# Reading a minibinder's interface, change by change

The target is a transcobalamin-like C-terminal domain-containing protein from Lactobacillales, or possibly one domain of it. Its site is formed mostly by strands and loops, and the binder is a helical miniprotein of 68 residues. All structures and outcomes here are model predictions, not experimental results.

Target sequence: MTGCQSNQNDQTSSKASTQATSEVAKSSASIKLTDSDKEITSKKVTYQSGDSLLEILKANFEVKEKDGFINSIDGHAQDETQKKYWTFTINGKMGEKGANETKLANNDQVVFNLGVFK

Starting binder: SDEEARRVKEKLRKIAKEKAKKYGEEARRKAKELLAIFLQGYSAQQLRKHPKEILEKFISELEEILEQ

Modelled complex:
Amino acid sequence: MTGCQSNQNDQTSSKASTQATSEVAKSSASIKLTDSDKEITSKKVTYQSGDSLLEILKANFEVKEKDGFINSIDGHAQDETQKKYWTFTINGKMGEKGANETKLANNDQVVFNLGVFK
Amino acid sequence: SDEEARRVKEKLRKIAKEKAKKYGEEARRKAKELLAIFLQGYSAQQLRKHPKEILEKFISELEEILEQ
Repeated sequence: MTGCQSNQNDQTSSKASTQATSEVAKSSASIKLTDSDKEITSKKVTYQSGDSLLEILKANFEVKEKDGFINSIDGHAQDETQKKYWTFTINGKMGEKGANETKLANNDQVVFNLGVFK
Repeated sequence: SDEEARRVKEKLRKIAKEKAKKYGEEARRKAKELLAIFLQGYSAQQLRKHPKEILEKFISELEEILEQ
């Protein structure tokens, strides 16, 4: 008889719905650090929707910043006297705002380069 | 207010392009690099609060590299 099949129906719907909400994936990106075009490290990172690039960076690297300006990443510091600055690209394109105001899309490729400007 | 920051960013871009136009490719590359330093180094709030100072600093540094 089919009298117990109603239990099977509701469990299937419940489990699929619950698993779907639990399995909404976090986004991911790759972040590479270079110093004068020489690779320091590269990481694949995960992040929650709405996180800024600065927040993502701080969660995955040792960052010192002031007012949204990055001073150092993993001990590699800017030096205004030597005109040494951190800049970043996203998918090969220069970022057009500070990291604190930049949001990433899933699978973005980010390169932070500490370069001497001359 | 975001409009003001966007206008300052557009002025930076126009200045870089217009002043570098008559120089060699290496000078134009350096102008783009300087532009990236400024666009990534100032928040929208800073661009709104100190637009004249930031633009003047950019022009001064840009002219220095273009005259090398």

The target's strands present Phe69, Tyr85 through Phe88, and Gly115 through Phe117. A loop runs from Met94 to Gly98, and Glu101 lies in a helix. Each candidate is compared with the incumbent, the best design so far, and its changes carry forward only if it takes that place.

## Candidate 1: Q40Y

Binder Gln40, in helix 2, lies against target Thr87 and hydrogen-bonds to the backbone of Phe88 and Gly95. Imagine a version differing only by Q40Y. How would its affinity compare?

Prediction: Far lower affinity. No reliable pose emerges, probably because tyrosine's bulky ring cannot reproduce the amide's hydrogen bonds.

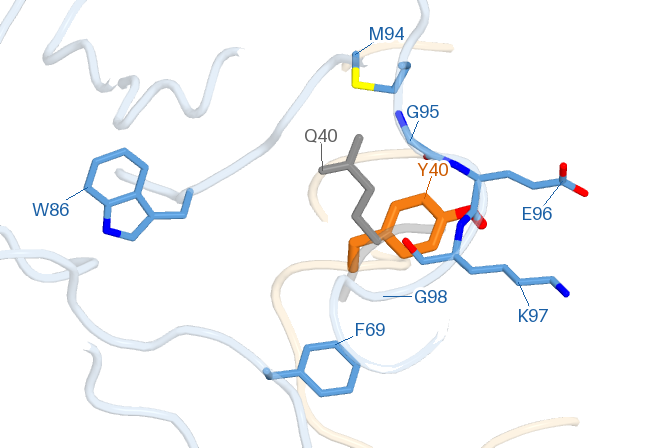
Q40Y, with the old side chain gray, the new one orange, and target residues including Phe69, Trp86 and Gly95 blue. Only one of the repeated predictions is pictured each time, with dashes for its possible hydrogen bonds; the text counts only contacts that most of the models share.

## Candidate 2: Y42M

Tyr42, in a binder loop, rests on target Phe69. How does Y42M look for binding?

Prediction: Poor; binding deteriorates. Methionine only grazes Phe69, suggesting that the contact between rings is useful in this design.

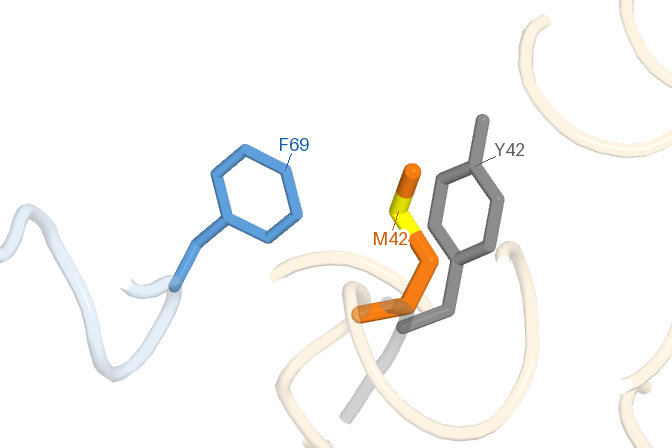
Y42M beside target Phe69.

## Candidate 3: E33M, A36M, Q46T

In binder helix 2, Glu33 meets target Phe117 and Ala36 meets Met94. Gln46, in helix 3, has no steady partner. Could these changes boost binding?

Prediction: No, they likely reduce it. Met33 touches target Met94 and Phe117, Met36 touches Met94 and Glu96, and Thr46 brushes Asp67 and Gly68. The added contacts do not explain the loss.

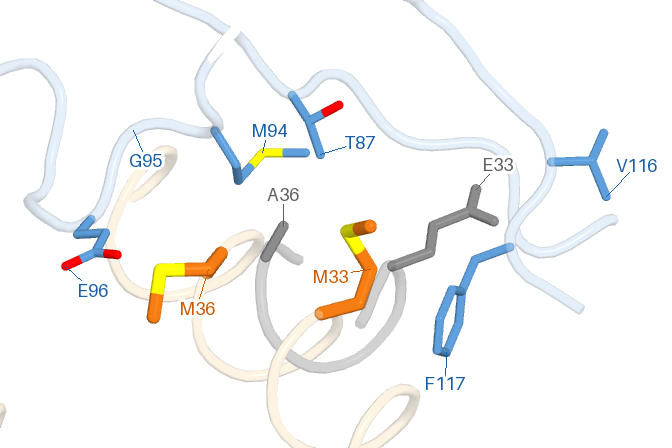
E33M and A36M with target Met94, Glu96 and Phe117.

## Candidate 4: K30F, L39H, S43R

In binder helix 2, Lys30 hydrogen-bonds to target Lys118's backbone and Leu39 leans on Glu96. The binder's loop residue Ser43 skims Asn100 and Glu101. Suppose all three changes were present. Would this become a poorer binder?

Prediction: Yes, a far poorer one. Its placement becomes uncertain, and no single change can be blamed.

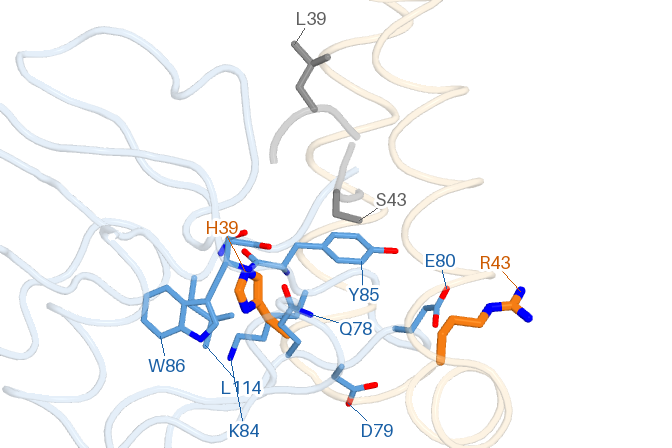
L39H and S43R overlaid on the earlier pose, with target Gln78, Tyr85 and Trp86.

## Candidate 5: R6N, K9R, Q46E

In binder helix 1, Lys9 grazes target Glu96 and Lys97, while Arg6, like Gln46 in helix 3, has no lasting contact. Imagine making these three changes. How would affinity compare?

Prediction: Higher affinity, making this the incumbent. Arg9 forms a salt bridge with target Glu101 and lies against Lys97 despite their like charges. Asn6 brushes Lys97, Glu46 stays free, and binder Leu35 now meets Met94. The salt bridge plausibly helps, but no candidate isolates it.

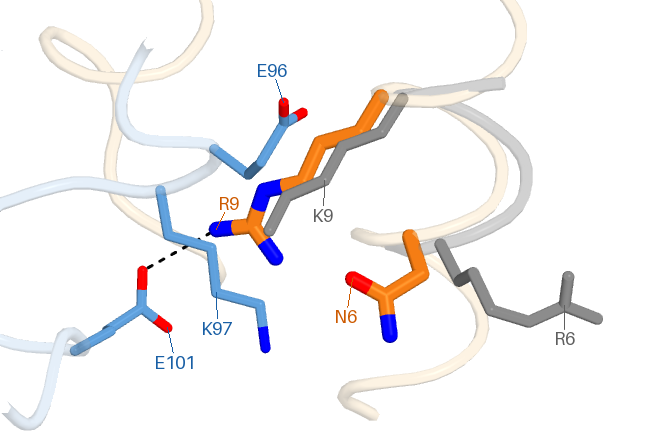
K9R and R6N with target Glu96, Lys97 and Glu101.

## Candidate 6: R13I

Arg13, in binder helix 1, forms a salt bridge with target Glu96. How does R13I look for binding?

Prediction: Promising; binding improves, and the change is kept. Isoleucine hardly reaches Glu96, so contacts alone do not explain the gain. The salt bridge may have contributed little, since pairing charges costs them favorable interactions with water.

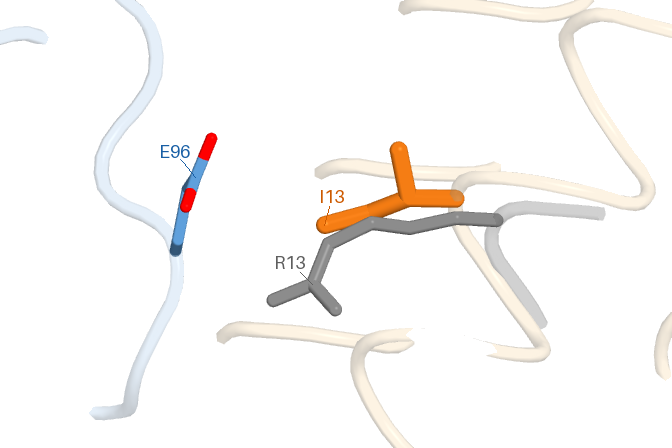
R13I beside target Glu96.

## Candidate 7: A36M

Ala36, in binder helix 2, now sits against target Thr87 and Met94. Could A36M strengthen binding?

Prediction: No, it likely weakens binding sharply. No dependable pose is found. Methionine may crowd a close approach, at least in this incumbent.

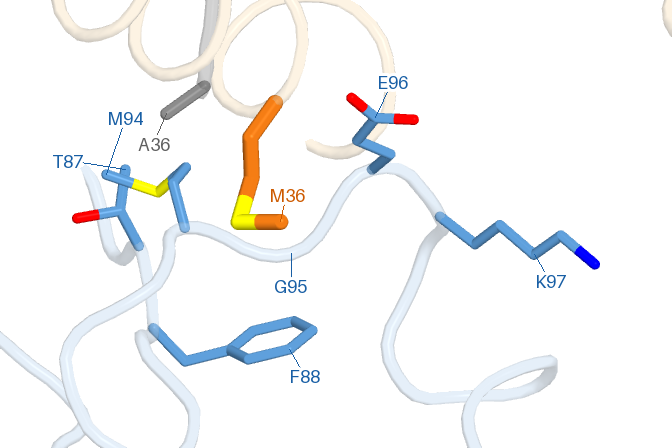
A36M with target Thr87, Phe88 and Met94.

## Candidate 8: L34I

Leu34, in binder helix 2, presses on target Phe117. Suppose L34I were present. Would the binder be poorer?

Prediction: Yes, much poorer. Isoleucine still meets Phe117, leaving the loss unexplained by contacts. Its branch, nearer the backbone, may fit the helix or the ring less well.

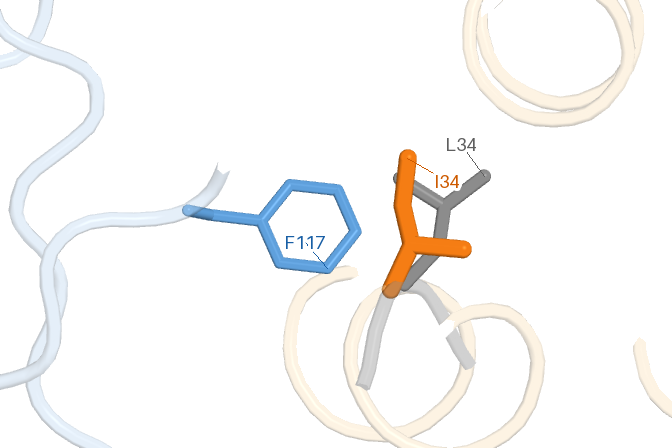
L34I beside target Phe117.

## Candidate 9: E33M, Y42I

Binder Glu33 lies on target Phe117, while the binder's loop residue Tyr42 now only skims Phe69 and Glu101. Imagine changing both. How would affinity compare?

Prediction: Higher affinity, and both changes enter the incumbent. Met33 spreads across target Gly115, Val116 and Phe117, while Ile42 grazes Phe69. A flexible nonpolar chain probably suits this strand better than a carboxylate, although neither change is tested alone.

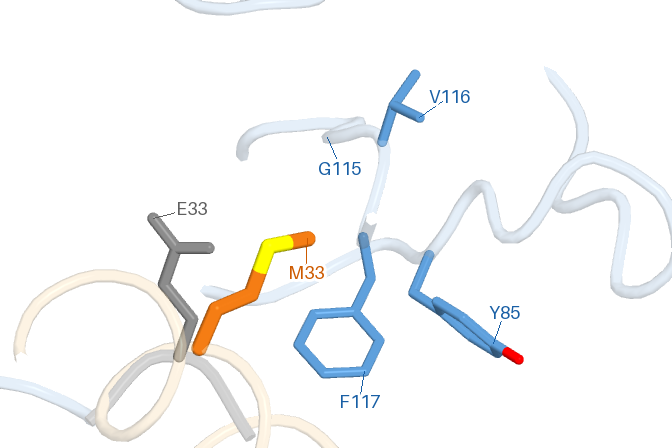
E33M with target Tyr85, Gly115, Val116 and Phe117.

## Candidate 10: A36M, G41Q

In binder helix 2, Ala36 contacts target Thr87 and Met94, and Gly41 brushes Phe69. How does this pair of changes look for binding?

Prediction: Unremarkable, with binding about unchanged, so the incumbent stays. Met36 keeps alanine's partners, Gln41 hydrogen-bonds to target Gln78 and the Trp86 backbone, and binder Lys32 loses Met94. Either Gln41 offsets a cost, or this incumbent accommodates Met36 more easily.

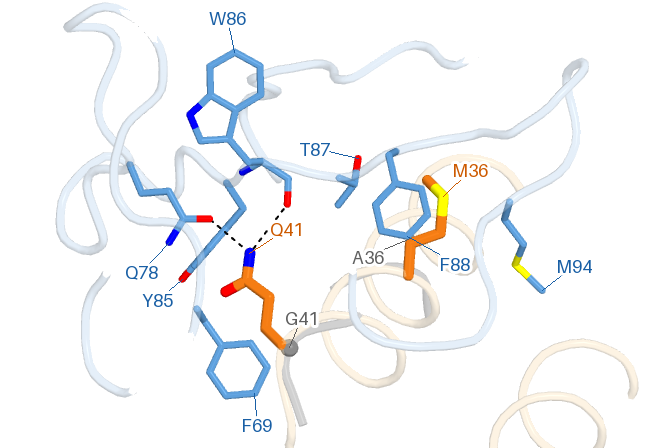
A36M and G41Q with target Gln78, Trp86, Thr87 and Met94.

## Candidate 11: G41Q

Binder Gly41, at the end of helix 2, scarcely reaches target Phe69. Could G41Q alone boost binding?

Prediction: No, binding likely stays level, and glycine remains. The hydrogen bonds to target Gln78 and Trp86 recur, perhaps merely replacing bonds to water. Like-charge pairings also shift: binder Asp2 approaches target Glu101, while binder Arg9's charge moves away from Lys97.

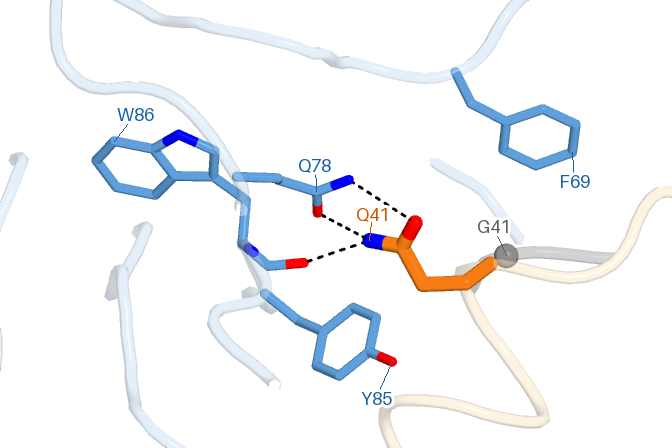
G41Q with target Phe69, Gln78, Tyr85 and Trp86.

## Candidate 12: M33S, L39K

Binder Met33 covers target Gly115 through Phe117, and Leu39, further along helix 2, rests on Glu96. Suppose both changes were present. Would the binder be poorer?

Prediction: Yes, far poorer. It cannot be placed reliably. Lysine might pair with Glu96, but losing two nonpolar side chains probably outweighs any such attraction.

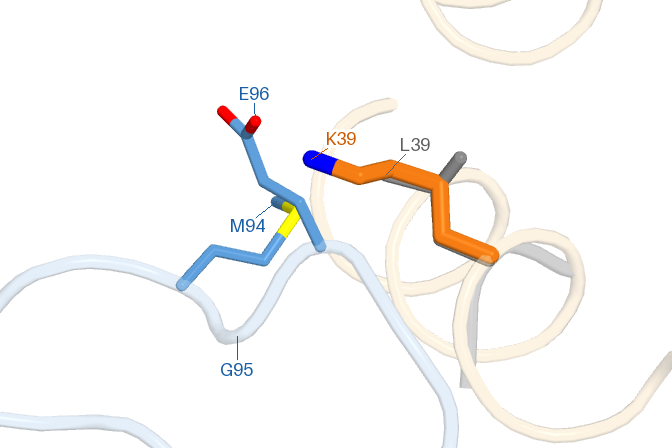
L39K overlaid on the earlier pose, with target Met94, Gly95 and Glu96.

## Candidate 13: K30M, I37E, Q68A

In binder helix 2, Ile37 nestles against target Tyr85 and Phe117, and Lys30 now grazes Phe117 and Lys118. The binder's terminal Gln68 also brushes Lys118. Imagine all three changed. How would affinity compare?

Prediction: Far lower affinity. No trustworthy pose results. Placing glutamate's charge against aromatic rings is a likely cause, though the other changes may contribute.

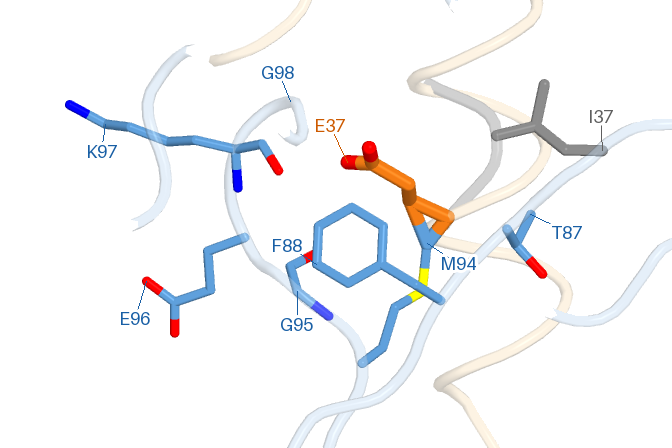
I37E with target Thr87, Phe88 and Met94.

## Candidate 14: I37M

Binder Ile37 contacts the rings of target Tyr85 and Phe117. How does I37M look for binding?

Prediction: Poor; binding weakens. Methionine keeps both partners, but binder Lys32 loses target Met94. Shape appears to matter here as well as hydrophobicity.

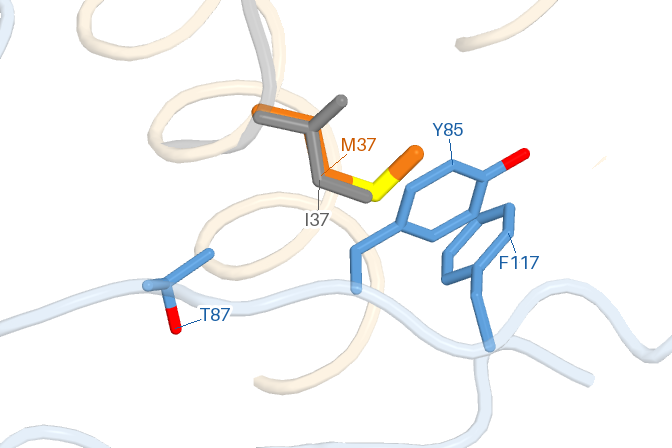
I37M with target Tyr85, Thr87 and Phe117.

## Candidate 15: A36M, L39F, I65R

Binder Ala36 meets target Thr87 and Met94, Leu39 meets Glu96, and Ile65, in binder helix 4, meets Phe117. Could these changes boost binding?

Prediction: No, they likely reduce it greatly. Met36 keeps alanine's partners, while Phe39 adds target Met94 and a backbone-to-backbone hydrogen bond with Gly98. Binder Arg9 trades its packing against Lys97 for a bond to the Glu96 backbone. Arg65 touches Phe117 and Lys118 but nears target Lys83, so repulsion or crowding may outweigh the additions.

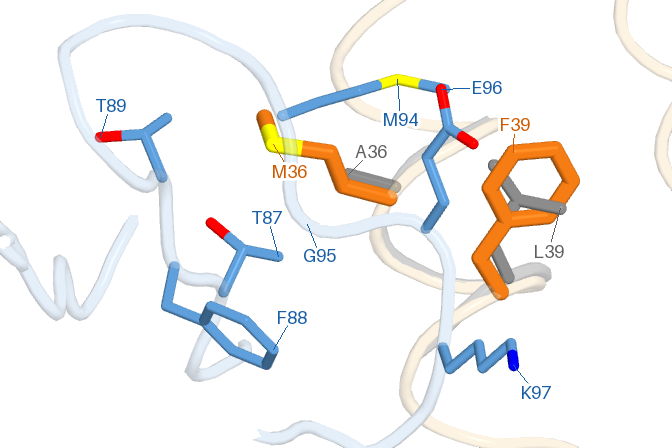
L39F and A36M with target Thr87, Met94 and Glu96.

## Candidate 16: L39H, I42L, A44I

Binder Leu39 leans on target Glu96, Ile42 skims Phe69, and Ala44, in helix 3, grazes Glu101. Suppose all three were changed. Would the binder be poorer?

Prediction: Yes, much poorer. The pose is again uncertain. L39H also appears in candidate 4, making it a suspect, but it is never isolated.

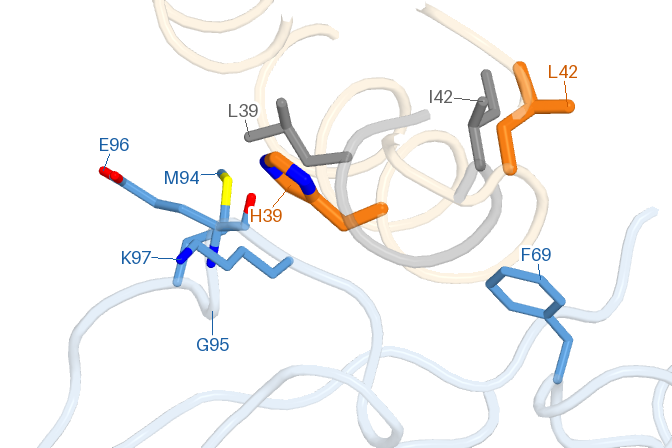
L39H and I42L overlaid on the earlier pose, with target Phe69, Met94 and Glu96.

## Candidate 17: M33I, A36L

In binder helix 2, Met33 spans target Gly115 through Phe117, and Ala36 abuts Thr87 and Met94. Imagine making both changes. How would affinity compare?

Prediction: Far lower affinity. Ile33 retains only Phe117, while Leu36 keeps alanine's partners. Shorter reach at 33, extra bulk at 36, or both may be responsible.

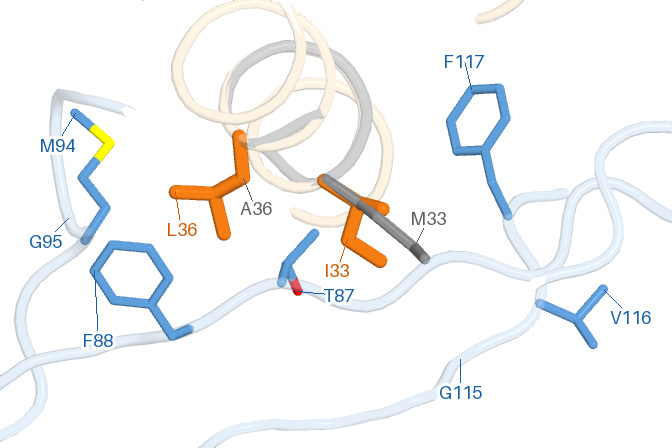
A36L and M33I with target Thr87, Met94, Val116 and Phe117.

## What this target wants

The best design is candidate 9, carrying R6N, K9R, R13I, E33M, Y42I and Q46E. It has a confidently modelled interface and is predicted to bind far better than the start.

Final binder: SDEEANRVREKLIKIAKEKAKKYGEEARRKAKMLLAIFLQGISAQELRKHPKEILEKFISELEEILEQ

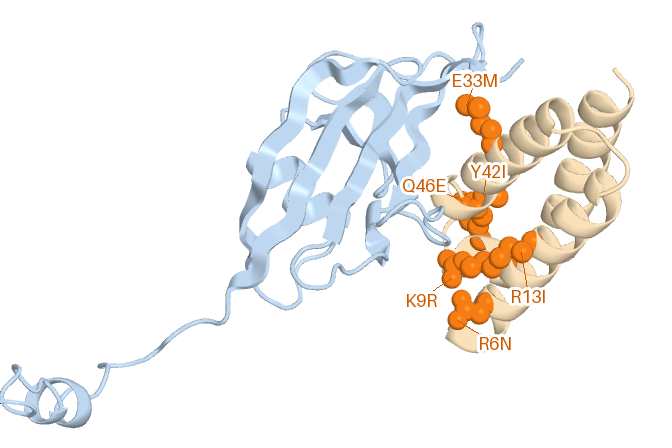
The final complex, with the target pale blue, the binder pale orange, and side chains that differ from the start as orange spheres.

Binder helix 2 carries most of the interface. The predictions favor Gln40, whose amide bonds to the target backbone at Phe88 and Gly95, and a nonpolar cluster of Met33, Leu34, Ile37 and helix 4's Ile65 around target Phe117. Alanine is the safest choice at binder position 36, where methionine is tolerated in only one setting. Leucine is favored at 39, though its replacements all come with other changes.

Around this core, the predictions favor binder Ile13 over arginine; in the final model it rests on target Glu96. They also favor the combination that pairs binder Arg9 with target Glu101.

They argue against charges in the nonpolar cluster, a bulky ring at 40, and even the conservative swaps L34I and I37M. Added contacts or hydrogen bonds do not by themselves raise predicted affinity.